# Fitting a nanobody to the phosphocarrier protein HPr

The starting design is a nanobody that lays all three of its binding loops, CDR1, CDR2 and CDR3, across a helical face of HPr from an Actinomycetota bacterium.

Target sequence: MTYTASVTVTDQLGLHARPAAQIAKLVKSAIEANPALVVTFKHTSGKQAQAKSALMLMALGAKSGESVEIQIEGTSDEAAAALVADIQGFLIE

Starting nanobody: QVQLVESGGGSVQAGGSLRLSCAASGYTDDILEMAWFRQAPGKGDERVAVIFLRAGLTNYADSVKGRFTISQDNAKNTVYLQMNSLKPEDTALYYCASRDLYSTSLDWDNWGQGTQVTVSS

Folding the sequences together gives this model.
């Protein structure tokens, strides 16, 4: 029931305000369409963030070159993979 | 600014099919998602289908799952709603909306004027 993927933060500034806001808006929009959806980022430091919150995402402190784990519940594997693909796109620059 | 224009509405008998189009023009590069809504007489607006244009994530209202398919063209300027196995309760004004990536709210930023779909017994 939980989809798990690892993504790498390649943006030179890490998981900063711009990608965090983009991810949060994507996730909030997706939750609006599917209220069962839960998207969680897990950092190797042990910190976690609800991906609907840009502030929590920034608080992870994920730096350029680091990987984060994304856990997605409440949707199909196909939908979860599409969300991860969009999230990866925001983390590259 | 984004302009949205719907087309493809009309009359069809129950069991039939229609394909709606929503053409986006203007500053379309920043659209995050597009959706089809419908409004039937005596009912509130219902969001029928959504597509997230970047990776193609879709979602459907339970009332149309398995019958309707939302899709997009390669340029991501037009979305379609393929409506199969139409029922009289699908009769409604169908209209599209878009949501920008960079706007500060979850409000739908742009709305079309709609196209009428009428399904007769």
């Amino acid at each position: 029931m939980t989809y798990t993927a690892s993504v790498t933060v390649t943006d030179q500034l890490g998981l900063h305000a711009r990608p965090a806001a983009q991810i949060a808006k994507l996730v909030k929009s997706a939750i609006e369409a599917n209220p069962a959806l839960v998207v969680t980022f897990k950092h190797t430091s042990g910190k976690q963030a609800q991906a609907k919150s840009a502030l929590m995402l920034m608080a992870l402190g994920a730096k350029s070159g680091e990987s984060v784990e994304i856990q997605i519940e409440g949707t199909s594997d196909e939908a979860a993979a599409a969300l991860v693909a969009d999230i990866q796109g925001f983390l590259i620059e | 600014q984004v302009q949205l224009v719907e087309s493809g509405g009309g009359s069809v008998q129950a069991g039939g099919s229609l394909r709606l189009s929503c053409a986006a023009s203007g500053y379309t590069d920043d659209i995050l998602e597009m959706a089809w809504f419908r409004q039937a007489p005596g009912k509130g607006d219902e969001r029928v289908a959504v597509i997230f244009l970047r990776a193609g994530l879709t979602n459907y209202a339970d009332s149309v799952k398995g019958r309707f398919t939302i899709s997009q063209d390669n340029a991501k300027n037009t979305v379609y709603l393929q409506m199969n196995s139409l029922k009289p309760e699908d009769t409604a004004l169908y209209y599209c909306a878009s949501r920008d990536l960079y706007s500060t709210s979850l409000d739908w930023d742009n709305w079309g004027q709609g196209t009428q779909v009428t399904v007769s017994s």

Residues are numbered sequentially along each chain, not by an antibody scheme. Every structure, and every verdict on whether an edit strengthens, weakens or preserves binding, is computed rather than measured.

The nanobody's CDR1 sits against target Lys25, Leu26 and Ser29. CDR2 covers a largely nonpolar patch that includes target Ala30, Ala33, Ala79 and Leu83. CDR3 surrounds target Lys25 with hydrogen bonds, while binder Arg47 and Arg99 form salt bridges with target Glu32.

## The loops around target Lys25 and Leu26

With L32F+R54W, the binder is predicted to end up binding far worse than the starting design, which is the current lead. Binder Leu32 originally rests on target Lys25 and Leu26, and binder Arg54 on target Phe90. The mutant cannot be placed reliably. The aromatic rings may be too bulky, but neither edit can be blamed individually.

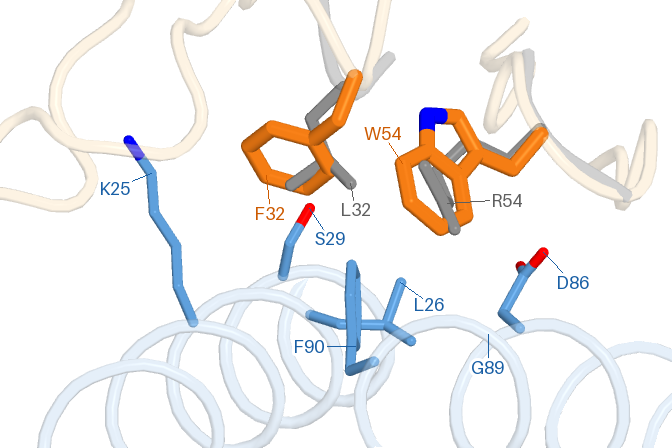
L32F+R54W, with old side chains in gray, new ones in orange, and target Lys25, Leu26, Asp86 and Phe90 among the residues in blue. These views use one predicted model apiece and draw its polar contacts as dashes; the text follows the consensus of the predictions, so the two can differ.

The prediction for S103G is a large loss of affinity. Binder Ser103 hydrogen-bonds to target Lys25 through both backbone and side chain, and with glycine no dependable binding geometry emerges. Glycine removes the hydroxyl and frees the backbone, which this version of the loop apparently cannot afford.

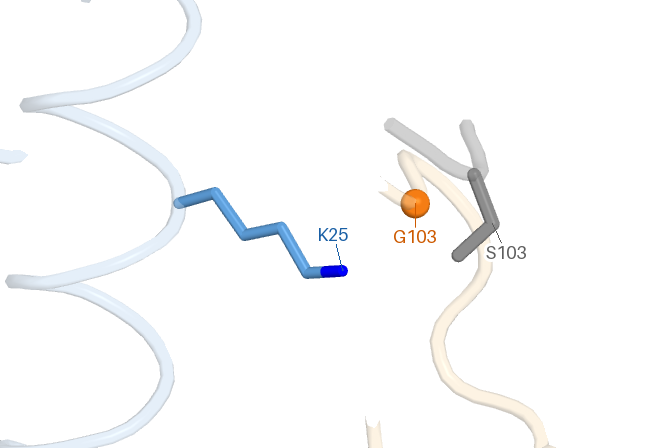
S103G beside target Lys25.

Set against the current lead, F52L shows superior predicted binding and is carried forward. Binder Phe52 lies against target Leu26, Ser29 and Ala30, and leucine keeps the latter two as the nanobody shifts. Binder Val50 now meets target Ala33, and binder Arg54 meets target Asp86. There are costs: binder Arg47 loses some contact with target Glu32, and binder Glu33 gives up its hydrogen bond to target Ser29 and approaches that same glutamate. The smaller side chain probably permits a better overall seating.

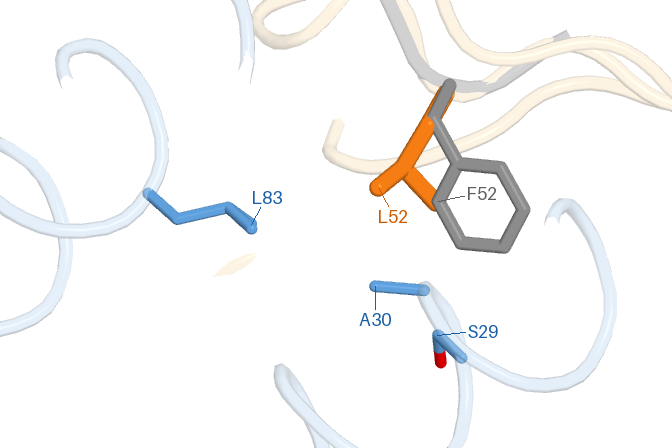
F52L near target Ser29, Ala30 and Leu83, with the old binder laid onto the new pose.

## CDR3 along the target helix

As for R99E+L106I, the modelled binder ends up binding much more weakly. In the current lead, binder Arg99 pairs with target Glu32, and binder Leu106 leans on target Lys25 and Lys28. The mutant has no well-defined position on HPr. Turning a salt bridge into a repulsion is a plausible cause, although the isoleucine's effect is not separated from it.

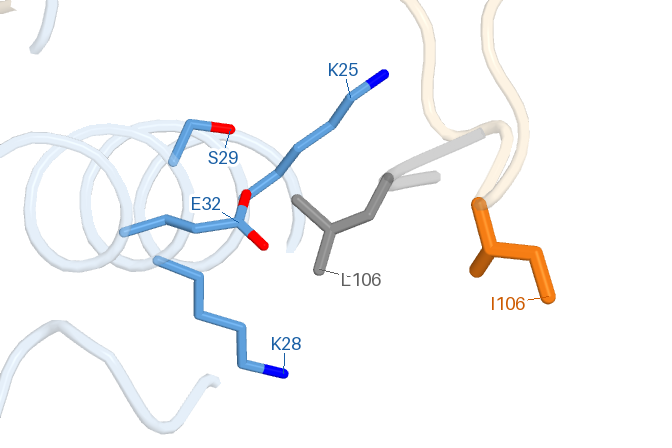
L106I with target Lys25, Lys28, Ser29 and Glu32.

Y102R+T104L is computed to be strongly affinity-reducing. Binder Arg102 keeps the tyrosine's backbone hydrogen bond to target Gln22 but not its packing against target Phe90. Binder Leu104 touches target Gln22 as well as Ala21, the threonine's partner. Target Lys25 loses a hydrogen bond from binder Ser103 and gains one from the backbone of binder Ser105. This mutant alone cannot show which edit is responsible.

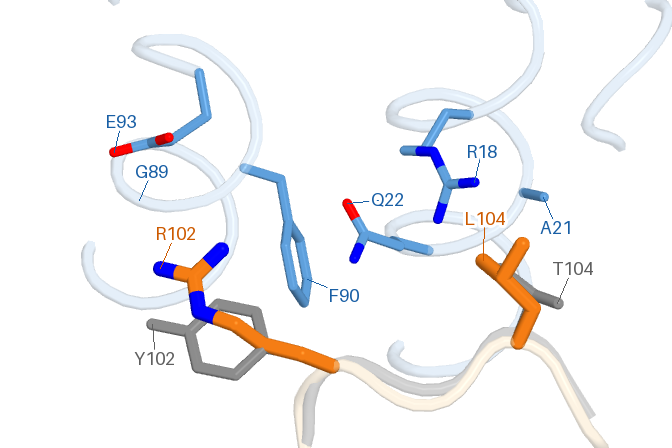
Y102R+T104L with target Arg18, Ala21, Gln22 and Phe90.

When L106Y is compared with the current lead, its predicted binding is indistinguishable, so leucine stays. The tyrosine exchanges contact with target Lys25 for Ser29, remains against target Lys28 and hydrogen-bonds to that residue's backbone. Binder Glu33 and Ser105 also gain hydrogen bonds. Such bonds may bring little net benefit, because polar groups must give up water to form them.

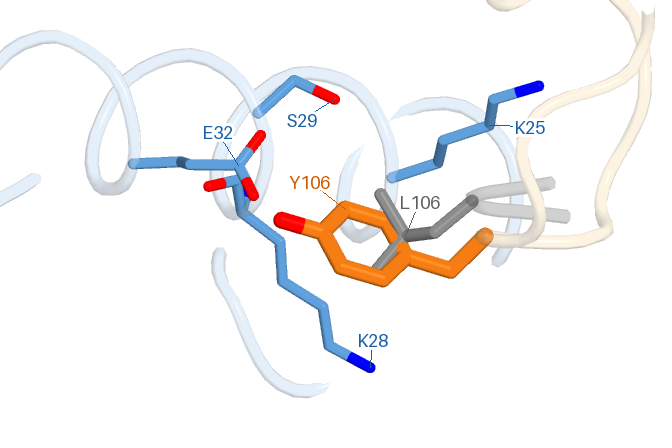
L106Y alongside target Lys25, Lys28, Ser29 and Glu32.

## CDR1 and the base of CDR3

With E33Q, the binder is expected to bind worse. Binder Glu33 lies near the like charge of target Glu32, and glutamine removes that repulsion while hydrogen-bonding to the backbone of target Ser29. Elsewhere, binder Arg54 loses its packing against target Asp86. The local changes look favorable, and the contacts do not readily explain the decline.

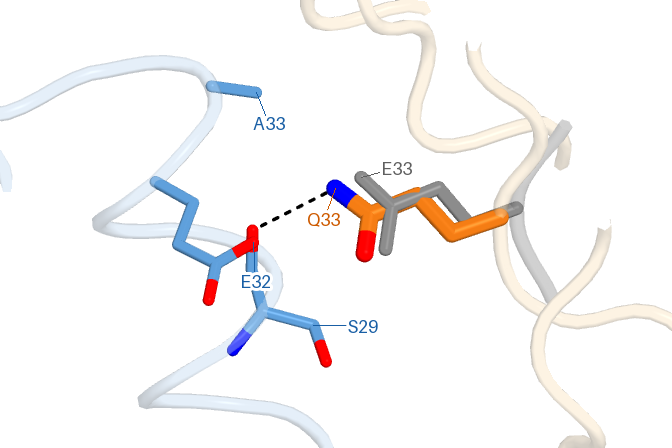
E33Q near target Ser29, Glu32 and Ala33.

For D107G, the computed verdict is a steep fall in affinity. Binder Asp107 has no steady contact with HPr, yet the mutant yields no trustworthy complex. The effect is presumably indirect, with glycine loosening the CDR3 backbone that positions the contacting residues.

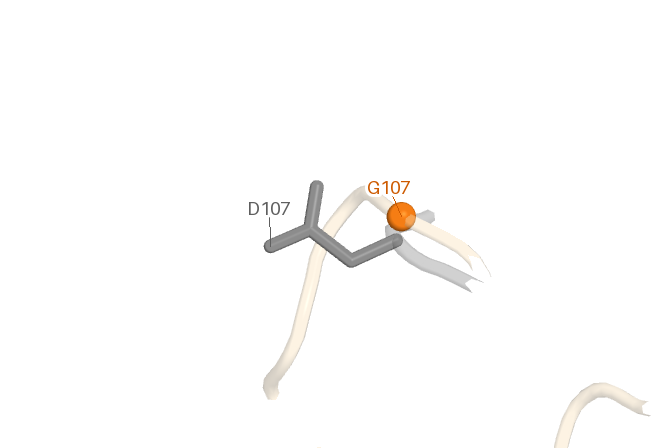
D107G laid onto the earlier design's pose, with no target residue close enough to draw.

L32I proves far inferior to the current lead in modelled binding. Binder Leu32 nestles against target Lys25 and Leu26, whereas isoleucine only grazes Leu26. Binder Tyr102, Thr104 and Leu106 lose their respective contacts with target Phe90, Ala21 and Lys28, and a new salt bridge from binder Asp109 to target Lys25 does not compensate. Moving the side chain's branch closer to the backbone seems to disturb the fit well beyond CDR1.

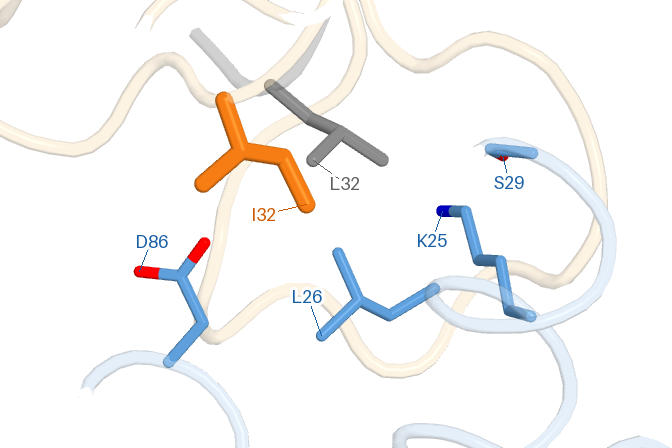
L32I with target Lys25, Leu26, Ser29 and Asp86.

## CDR2 and the alanine-rich patch

As for L57W+S105W, predicted binding ends up far weaker. Binder Leu57 fits among target Ala30, Asn34 and Ala79, while binder Ser105 just brushes target Lys25. With both tryptophans, the nanobody's placement becomes uncertain. Crowding is a reasonable guess, but it could arise at either site.

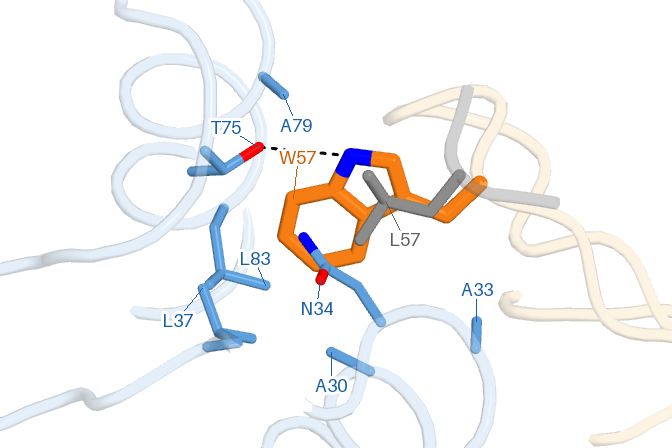
L57W among target Ala30, Ala33, Asn34, Ala79 and Leu83.

L52V is classed as affinity-reducing in the prediction. Binder Leu52 reaches target Ser29 and Ala30, but the shorter valine reaches only Ala30. Among other rearrangements, binder Tyr102 loses its hold on target Gln22 and Phe90. Taken with F52L, this suggests a preferred size at position 52, with leucine between too much bulk and too little reach.

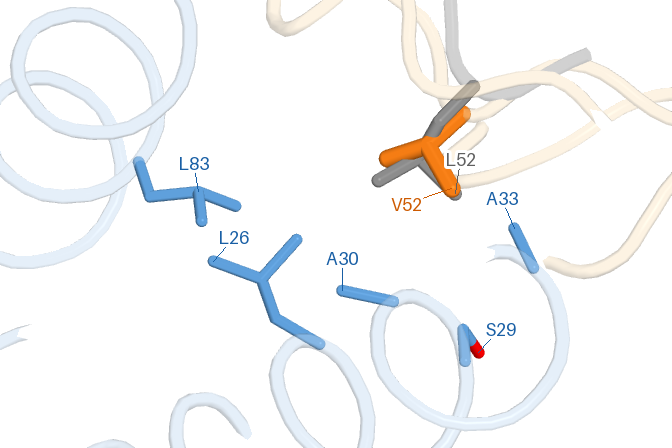
L52V facing target Leu26, Ser29, Ala30 and Ala33.

## The tip of CDR3

Set against the current lead, T104L alone has greatly inferior predicted binding. Leucine again extends the threonine's contact with target Ala21 to Gln22, but binder Tyr102 loses its backbone hydrogen bond to target Gln22, and binder Ser103 its side-chain bond to target Lys25. The larger residue probably displaces the loop. This edit could therefore account for the decline of Y102R+T104L.

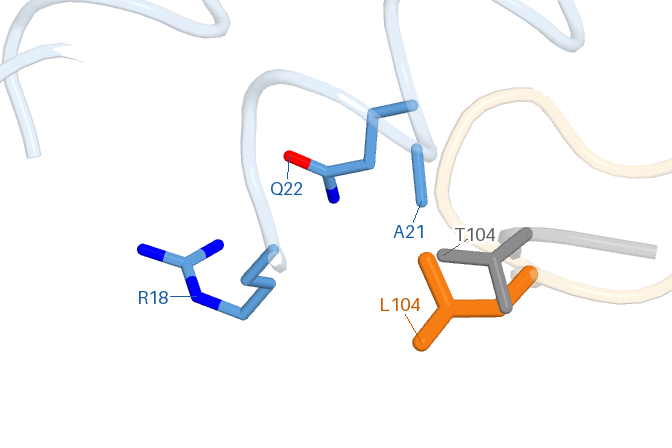
T104L beside target Arg18, Ala21 and Gln22.

With Y102R+S103G, the binder ends up binding better in the model, and this mutant becomes the current lead. Binder Arg102 gives up the tyrosine's contact with target Phe90 but makes backbone hydrogen bonds to target Arg18 as well as Gln22. Binder Gly103 lacks the serine's hydroxyl yet retains the backbone bond to target Lys25. S103G alone was strongly unfavorable in the starting design, so its effect appears to depend on context, whether the neighboring arginine or the shift that came with Leu52. The gain belongs to the pair.

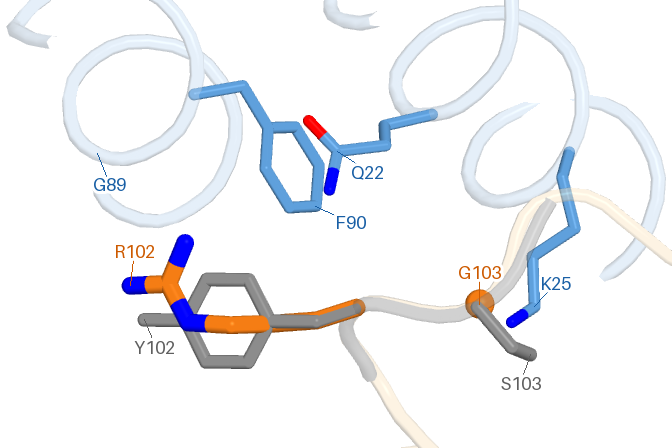
Y102R+S103G with target Gln22, Lys25, Gly89 and Phe90.

## The flanks of CDR3 and the edge of CDR2

The prediction for D100Q is reduced affinity. Binder residue 100 hydrogen-bonds to target Lys25 through its backbone both before and after the edit, so the contacts leave this result unexplained.

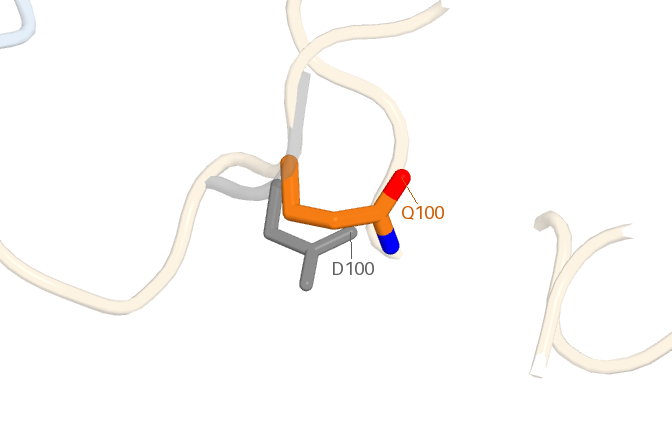
D100Q, with no target residue near enough to be drawn.

Compared with the current lead, L57N+D100F is computed to bind far less well. Binder Leu57 covers target Ala30 and Ala79, whereas asparagine lies against target Ala33 and Asn34 and hydrogen-bonds to Thr75. Binder Phe100 keeps the backbone bond to target Lys25. Binder Ala55 leaves target Leu83, and binder Arg102 trades its bond to target Arg18 for a salt bridge with Glu93. Poorer coverage of the nonpolar patch may be the cause, though neither edit is tested alone.

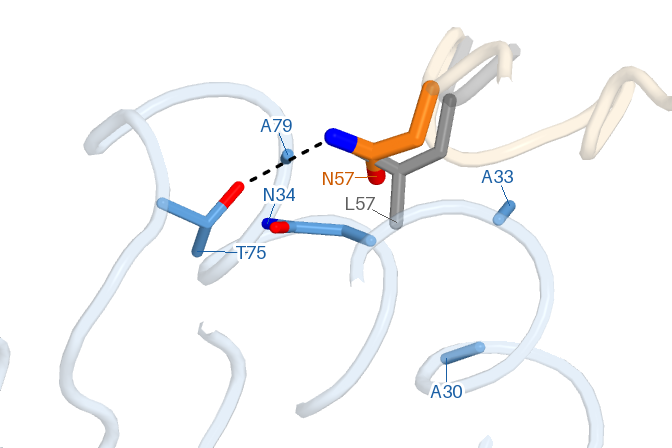
L57N among target Ala30, Ala33, Asn34, Thr75 and Ala79.

As for D107S, the binder is predicted to bind about as well as before, and aspartate is retained. Neither residue makes steady contact with HPr, though binder Arg54 loses its packing against target Asp86. Since serine is tolerated, the penalty for D107G more likely reflects glycine's flexibility than the missing charge.

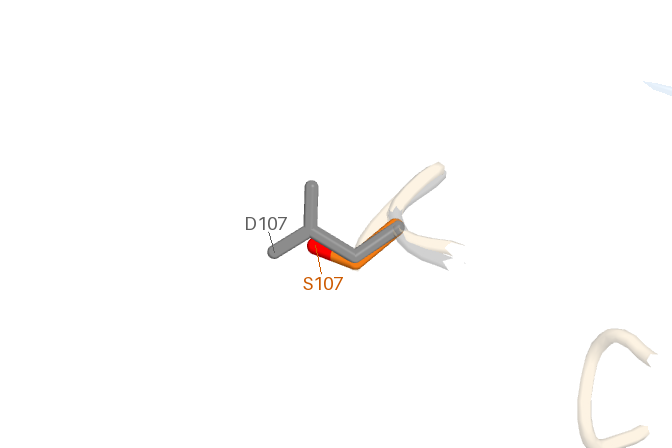
D107S, with no target residue within drawing range.

## Around target Ser29, Ala33 and Lys25

E33M is predicted to be affinity-enhancing and joins the current lead. Methionine removes the negative charge beside target Glu32 and settles against target Ser29. Binder Leu32 shifts from target Lys25 to Ser29, and binder Arg102 and Ser105 gain backbone hydrogen bonds to target Lys25, while binder Arg54 and Leu57 lose some packing. Glutamine also removed the charge, in an earlier lead, yet fared worse, so methionine's flexible nonpolar chain probably matters beyond its neutrality.

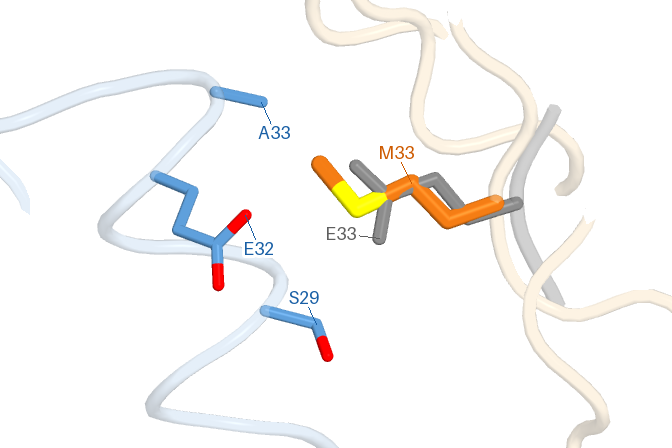
E33M near target Ser29, Glu32 and Ala33.

Set against the current lead, L57F is indistinguishable in computed binding and is not kept. Binder Leu57 now touches target Ala33 and Ala79, and phenylalanine adds target Ala30, Asn34, Leu37, Thr75 and Leu83. The patch evidently has room for the ring, but the wider contact brings no predicted advantage.

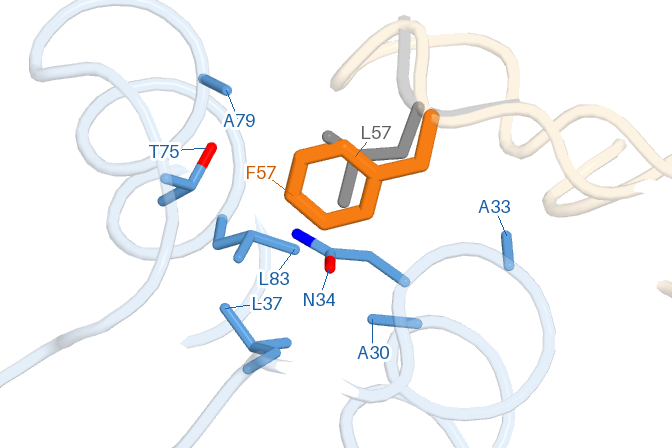
L57F among target Ala30, Ala33, Leu37, Ala79 and Leu83.

With D100Y, expected binding ends up about the same, and the current lead stands. Binder Tyr100 preserves the aspartate's backbone hydrogen bond to target Lys25. A negative charge thus seems dispensable here, which makes charge loss a poor explanation for D100Q.

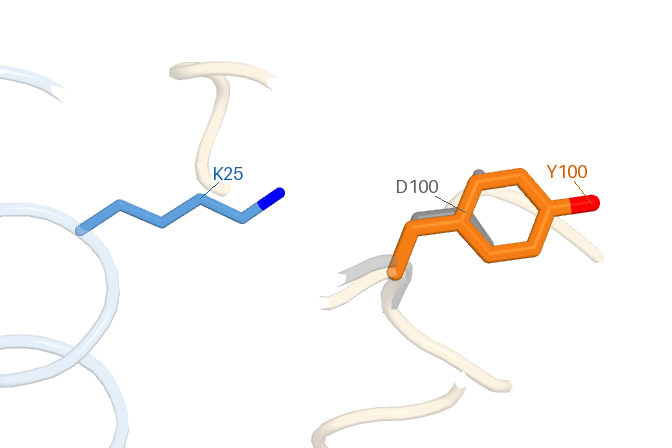
D100Y beside target Lys25.

## The whole interface

The best design overall carries E33M+F52L+Y102R+S103G. It is predicted to bind far better than the starting nanobody, and its interface is modelled with confidence.

Final nanobody: QVQLVESGGGSVQAGGSLRLSCAASGYTDDILMMAWFRQAPGKGDERVAVILLRAGLTNYADSVKGRFTISQDNAKNTVYLQMNSLKPEDTALYYCASRDLRGTSLDWDNWGQGTQVTVSS

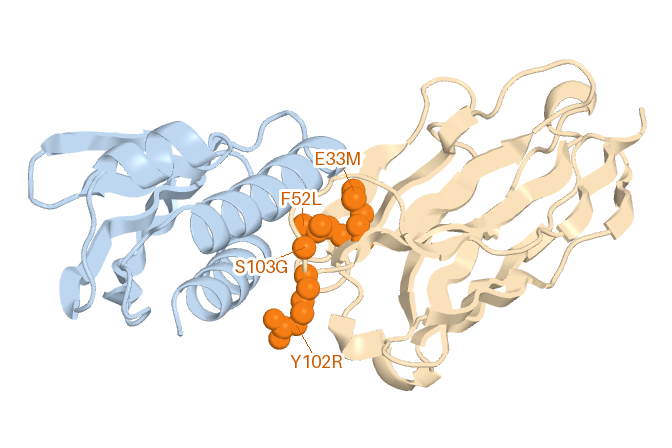
The final complex, with HPr in pale blue, the nanobody in pale orange and the side chains that differ from the start as orange spheres.

The predictions favor a binder that covers the target surface formed by Leu26, Ser29, Ala30, Ala33 and Ala79 with medium-sized nonpolar side chains. On the nanobody, this means leucine at 32 and 52, methionine at 33, and leucine or phenylalanine at 57. Around that core, binder Arg47 and Arg99 pair with target Glu32, and binder Arg54 with target Asp86.

They also favor a CDR3 shaped to offer backbone hydrogen bonds to target Lys25, here from binder positions 100, 102 and 105, with Arg102 and Gly103 adopted together. Binder Leu101 covers target Phe90, the small binder Thr104 suits target Ala21, and binder position 106 accepts leucine or tyrosine against target Lys28.

The binder edits that the predictions disfavor are the β-branched isoleucine at 32 and valine at 52, glutamine at 33 or 100, leucine at 104 and glycine at 107. Glycine at 103 is risky outside the setting in which it was adopted. Large aromatics at 32, 54 or 105, tryptophan or asparagine at 57, and charge reversal at 99 are also suspect, although that evidence comes only from paired edits.